# Mutating a minibinder against an Autolykiviridae TMhelix containing protein

The surface covered by the starting binder ran along a helical stretch of the target, a TMhelix containing protein from Autolykiviridae, and onto nearby loops and the C-terminus. It mixed exposed hydrophobic side chains with polar and charged groups.

Target sequence: MNLNPLFIIVPILGLYIMSRNSPSLHPSRGYRNNNPLNIRVSNSTWKGEVPANLNTDGSFEQFYDRANGYRAAAKLILNYNKLYNIFTVERIIARWAPAKGQAPDGQYYTNHTQNYIDYVVKNTSLDANSLINGSNVGELVWAMARFENLPPHTDSLEYVNESVSEFKDIDY

Starting binder sequence: MAYFDKEFSLAGVSLSEEEWEAAVEANRVENLSQKSVHLMKNGGPISEILRILSKAKPENEEKVAARIKELLAQ

Predicted complex (target, then binder):
Amino acid sequence: MNLNPLFIIVPILGLYIMSRNSPSLHPSRGYRNNNPLNIRVSNSTWKGEVPANLNTDGSFEQFYDRANGYRAAAKLILNYNKLYNIFTVERIIARWAPAKGQAPDGQYYTNHTQNYIDYVVKNTSLDANSLINGSNVGELVWAMARFENLPPHTDSLEYVNESVSEFKDIDY
Amino acid sequence: MAYFDKEFSLAGVSLSEEEWEAAVEANRVENLSQKSVHLMKNGGPISEILRILSKAKPENEEKVAARIKELLAQ
Repeated sequence: MNLNPLFIIVPILGLYIMSRNSPSLHPSRGYRNNNPLNIRVSNSTWKGEVPANLNTDGSFEQFYDRANGYRAAAKLILNYNKLYNIFTVERIIARWAPAKGQAPDGQYYTNHTQNYIDYVVKNTSLDANSLINGSNVGELVWAMARFENLPPHTDSLEYVNESVSEFKDIDY
Repeated sequence: MAYFDKEFSLAGVSLSEEEWEAAVEANRVENLSQKSVHLMKNGGPISEILRILSKAKPENEEKVAARIKELLAQ
């Protein structure tokens, strides 16, 4: 049946080409965990999550694939709407990445959150007071992942939109 | 079992799907009212305000209207 050496050579070339196109050494923690939005381990159960007893990070969720990492982030953001009435870009980001603690001089850090909001607004069609729903959560998640994982290996907007597409018709 | 992350639970208590849906429904009047007020205060299109208001169940329409008036008065 497989008497042609091309049967062996073509699969080997395919593996080589895929390995050349892999992310560089030492990708961000978010990408290593398939969790580009850096969701922390909690009592929540997420589709596609690595079980807690198999999770090698310990502090952050791990997913078997990155699409489910994006999906979990989108679902969490949409739940902010449903339960906490947090539905604008700026308020979502403020909840996701609240100001860090006090500086040694006692001043609160607010610049990370505002820099995050500014980045999202600059790099998307969204404004700080845009309402987020299923139709645009993918664009928000995409931009947030880019901000949180500044290595060059970010996913395309199309990939993120596909990852969260089950939510596309949610309109609260 | 639906499972809810700690940010939405009380003292680590997880919610079933039924409890989750009940909590979402119980919050519906406040949610619709806050979105309507947000659009009103930020110059949102009248069509979007009407779309949001149209999602109120008939038994909740007076509650949403009253809550909007309260929020606008703040």

The 74-residue binder laid its second helix across target N79, N81, K82, L83, N85, F87 and L131. Its first helix reached target S44, T45 and R95, and its third formed salt bridges with target D171. All structures and binding effects here were computed, and none was tested by experiment. Each step was made on the baseline, the best design up to that point.

## Step 1: A11L and V13D

A11L and V13D gave a predicted gain and became the baseline. Neither binder loop residue had held a steady contact before. In a shifted pose, L11 rested against target L76 and Y84, while D13 formed salt bridges with target R71 and K75, touched W46 and hydrogen-bonded to the T45 and K47 backbones. Hydrophobic burial and charge pairing may both have helped.

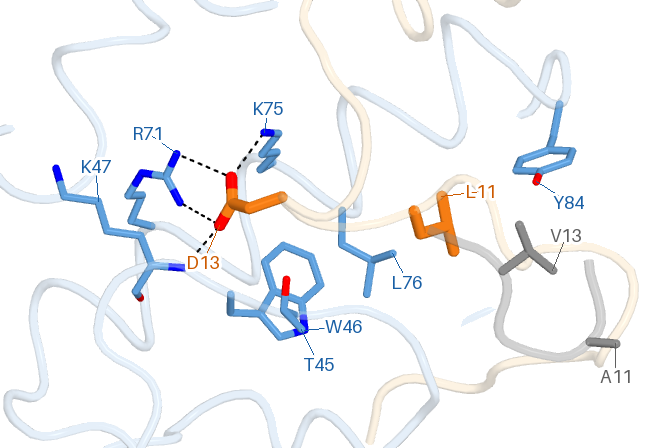
V13D and A11L near target R71, K75, L76 and Y84, with the old binder laid onto the new pose, old side chains gray, new ones orange and target residues blue. In every panel, a dashed line is a polar contact in that particular model; the text goes by what most predictions agree on, which may be fewer bonds.

## Step 2: D13Y and H38K

D13Y with H38K brought a large predicted loss. The variant could not be placed reliably, leaving its contacts unknown. Tyrosine removed the charge that had paired with target R71 and K75, and lysine replaced a second-helix ring nestled among target F87, T88, N129 and L131. Either could have been responsible.

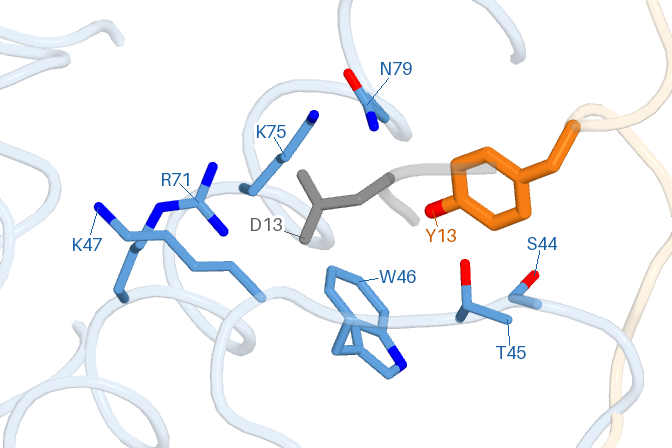
D13Y near target W46, R71 and K75, with the variant laid onto the earlier pose.

## Step 3: N27H and N31S

A large predicted loss followed N27H and N31S, and no dependable binding arrangement emerged. In the baseline, these second-helix asparagines had hydrogen-bonded to target N81, N85 and the K82 backbone. A bulkier histidine or a shorter serine may have been unable to reproduce that geometry.

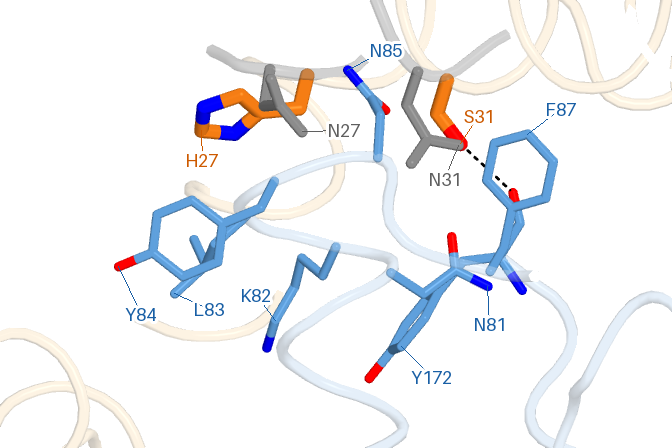
N27H and N31S beside target N81, K82 and N85.

## Step 4: L10D and S14N

The loop mutations L10D and S14N produced a predicted gain and were carried forward. Binder L10 had lacked a steady partner, whereas D10 lay against target L83 and hydrogen-bonded to Y84. Binder N14 kept serine's bonds to target T45 and also reached S44 and the N43 backbone. The added polar contacts plausibly anchored the loop, although the binder's N-terminal contacts changed too.

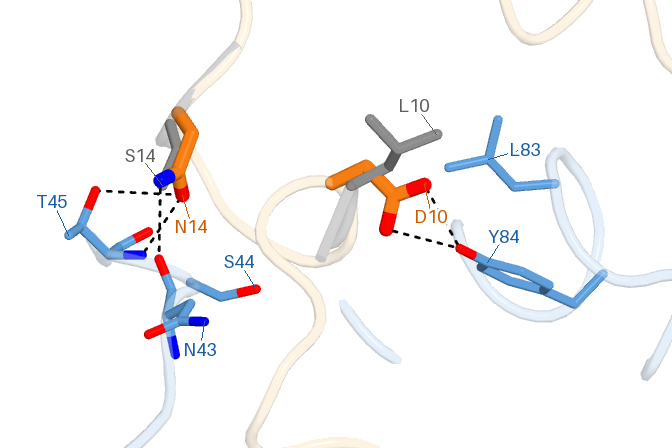
S14N and L10D with target N43, S44, T45, L83 and Y84.

## Step 5: E30S and L39K

E30S and L39K, both in the second helix, led to a large predicted loss. Binder S30 gained a hydrogen bond to target N85, but K39 lost leucine's contact with target L131, and the pose moved. A charged side chain was probably a poor match for that hydrophobic spot, though its effect was not isolated.

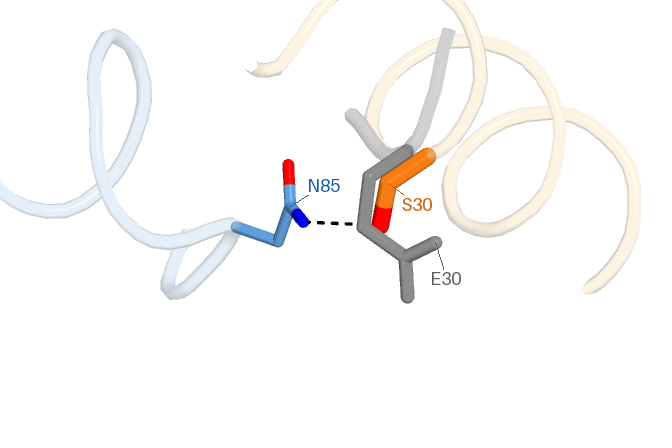
E30S next to target N85.

## Step 6: E7Q and L39Y

Combining E7Q with L39Y resulted in a predicted loss. Binder Y39 still met target L131, but Q7 in the first helix lacked the backbone hydrogen bond that E7 had made to target N43. Binder F4 and D5 also let go of target R95 and Y80, suggesting that this helix had loosened.

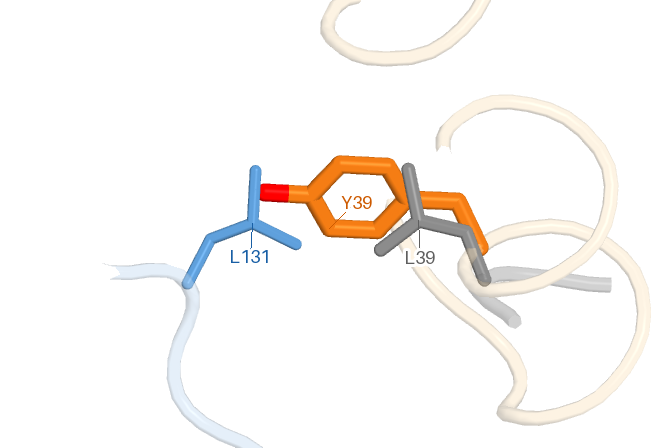
L39Y beside target L131.

## Step 7: E7T and L11I

E7T and L11I left predicted binding essentially unchanged, so the baseline stayed. Binder L11 had sat among target L76, N79, Y80 and Y84, whereas I11 met N79 and L83 in a shifted pose. Binder T7 lost the bond to target N43. A new backbone hydrogen bond from binder S9 to target S44 may have partly compensated.

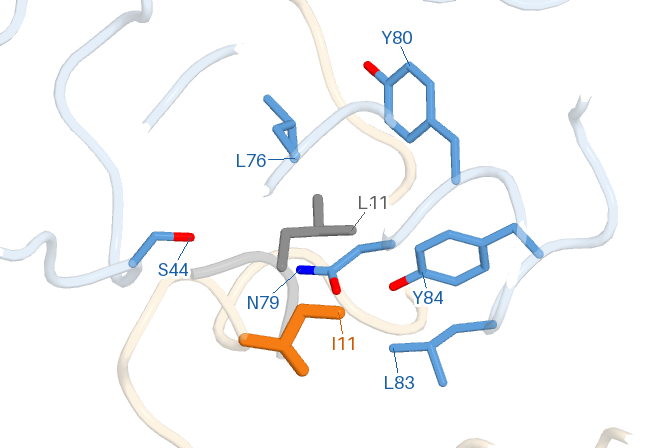
L11I among target L76, N79, Y80, L83 and Y84.

## Step 8: A2K and D13E

The result of A2K and D13E was a predicted loss. Binder K2 gave up alanine's contacts with target W96 and P98. The pose changed, and E13 only grazed target N43, without the salt bridges to R71 and K75. Keeping the negative charge was not enough to preserve the loop's contacts in this pair.

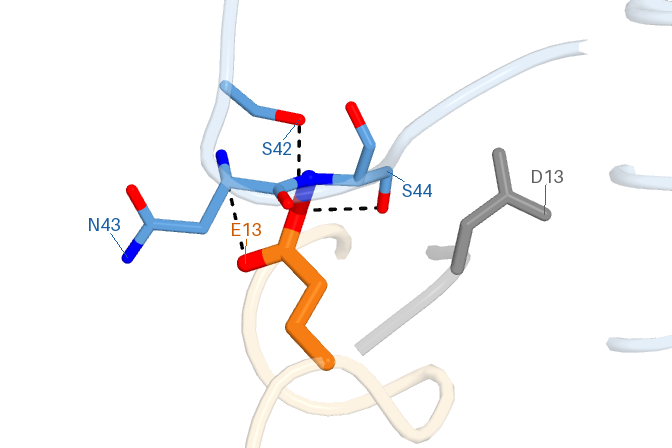
D13E near target S42, N43 and S44, with the old binder laid onto the new pose.

## Step 9: L11F and N27Q

With L11F and N27Q came a large predicted loss. Binder F11 touched target L83 and Y84 but no longer L76 or Y80. Binder Q27, one methylene longer than asparagine, lost the hydrogen bonds to target K82 and N85. Since step 7 had tolerated a similar displacement at position 11, the missing bonds may have mattered more.

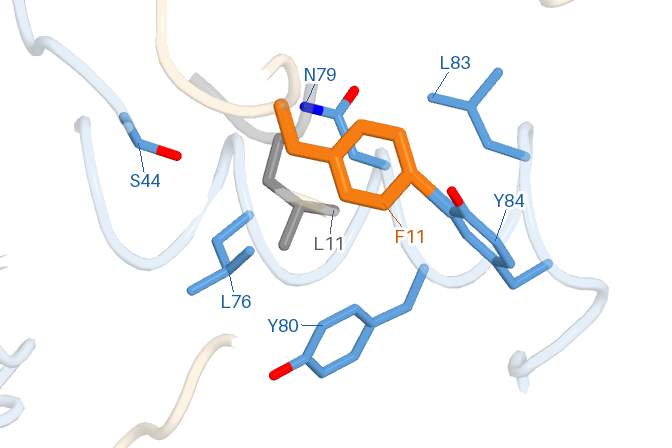
L11F among target L76, N79, Y80, L83 and Y84.

## Step 10: L11K and N42H

L11K and N42H registered a predicted loss. Binder K11 kept the backbone bonds to target S44 and N79 but traded leucine's largely hydrophobic surroundings for target L83. In the second helix, H42 made fuller contact with target N129, which apparently did not offset the changes elsewhere.

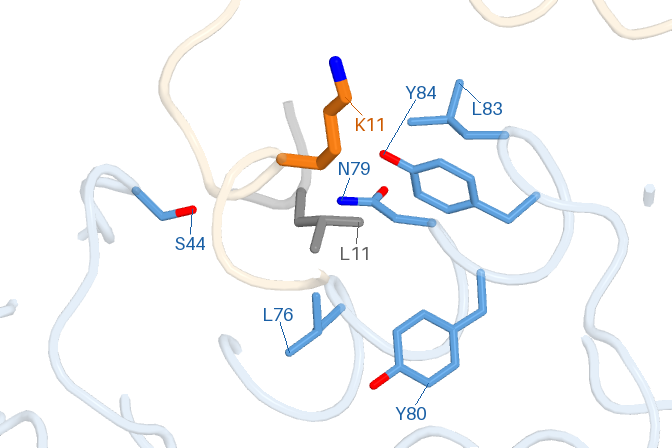
L11K with target S44, L76, N79, Y80, L83 and Y84.

## Step 11: A2S and K35M

A predicted gain made A2S and K35M part of the baseline. Binder S2 retained alanine's contacts and added a hydrogen bond to the target R95 backbone. In the second helix, M35 gave up lysine's hydrogen bonds to target N81 and Y172 and settled against F87, L131 and Y172. Flexible, nonpolar methionine seemed suited to that patch, though serine may have contributed.

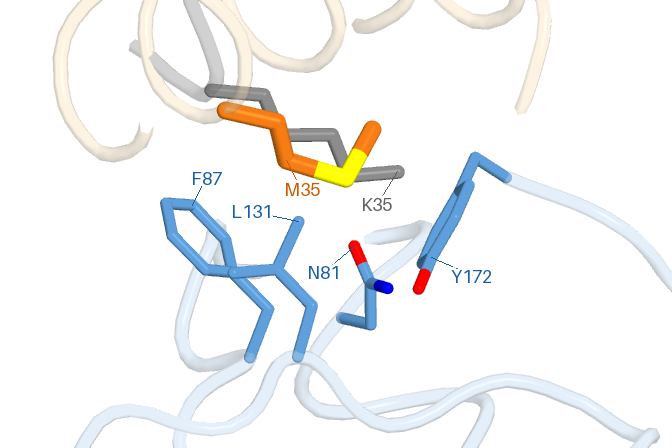
K35M with target N81, F87, L131 and Y172.

## Step 12: D13E and R28Y

Pairing D13E with R28Y gave a predicted loss. Binder E13 kept most of aspartate's contacts, including the salt bridge to target R71, but lost K75. In the second helix, Y28 removed a positive charge near target K82, but also arginine's hydrogen bond to the Y172 backbone. Either missing interaction could have outweighed the reduced repulsion.

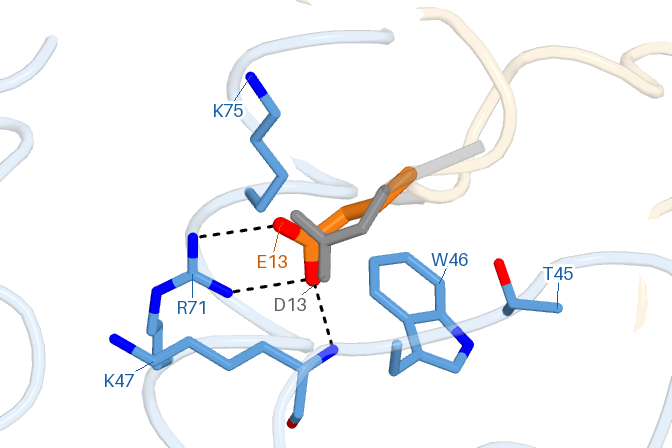
D13E with target T45, W46, K47, R71 and K75.

## Step 13: E30K and E48Q

Predicted binding held level with E30K and E48Q, and neither was kept. Binder position 30 only brushed target N85 with either charge. In the third helix, Q48 preserved glutamate's hydrogen bond to target Y172. Neither acidic charge appeared essential.

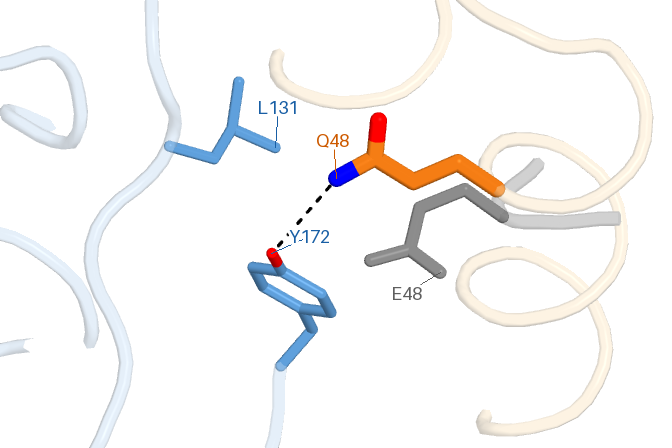
E48Q near target L131 and Y172.

## Step 14: A23F and V24E

The second-helix mutations A23F and V24E caused a large predicted loss. Local contacts did not explain it: position 23 still skimmed target L83, and position 24 still leaned on target K82. Farther away, binder S2 and K6 lost contacts, so the effect may have been indirect.

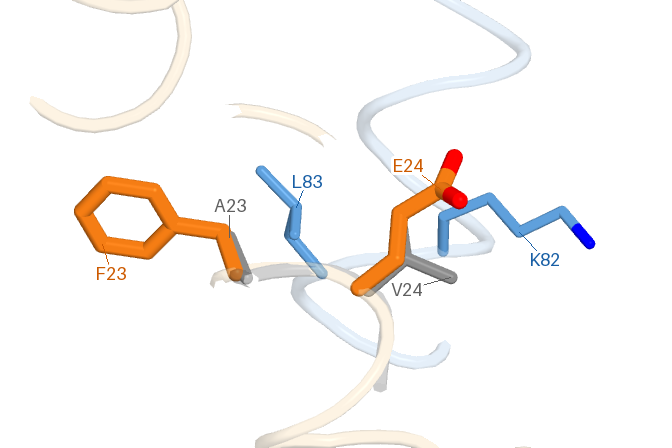
V24E and A23F beside target K82 and L83.

## Step 15: F4I and M35K

F4I together with the reversion M35K yielded a predicted loss. Binder position 4 remained in marginal contact with target R95. Binder K35 recovered its hydrogen bonds but lacked methionine's nonpolar contacts with target L131 and Y172. This agreed with step 11 in suggesting a preference for methionine, although neither step changed it alone.

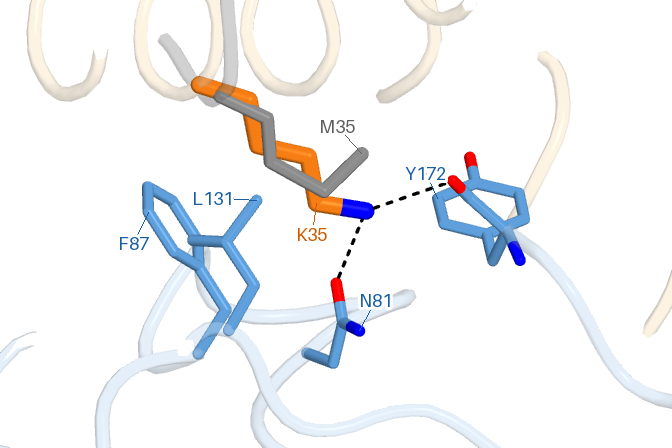
M35K with target N81, F87, L131 and Y172.

## The resulting design

The best design was the baseline from step 11, carrying A2S, L10D, A11L, V13D, S14N and K35M. It showed a large predicted gain over the start, with a confidently modeled interface.

Final binder sequence: MSYFDKEFSDLGDNLSEEEWEAAVEANRVENLSQMSVHLMKNGGPISEILRILSKAKPENEEKVAARIKELLAQ

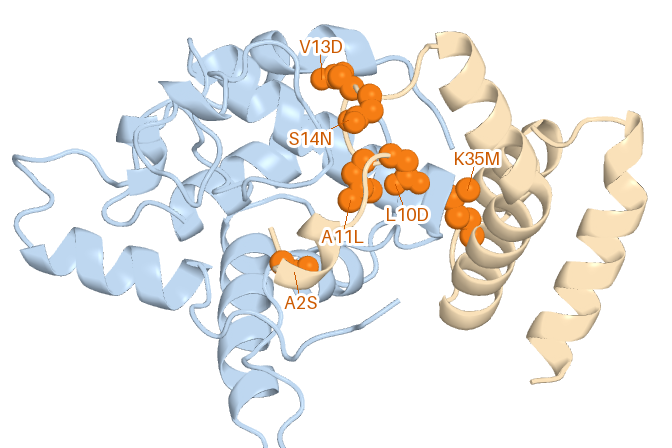
The whole final complex, with the target pale blue, the binder pale orange and side chains that differ from the start as orange spheres.

## What this target wants from a binder

Because mutations came in pairs, preferences at single positions remained inferences. In the binder loop, the predictions favored aspartate at 13, facing target R71 and K75, and an aliphatic residue at 11, where leucine met target L76, Y80 and Y84 and isoleucine was tolerated. Short hydrogen-bonding side chains suited binder positions 10 and 14, as well as position 2 near the N-terminus.

Along the second helix, the predictions favored asparagines at 27 and 31 for target N81, K82 and N85, followed by methionine at 35, histidine at 38 and leucine at 39 over the patch around target F87 and L131. Binder R51 and K55 paired with target D171 but were never varied.

The predictions disfavored variants with lysine at binder position 2, 11, 35, 38 or 39, a longer or aromatic side chain at 13, replacements for N27 and N31, or A23F with V24E. The pairs E7Q with L39Y and D13E with R28Y also fared worse, whereas positions 30 and 48 appeared to leave room for changing charge.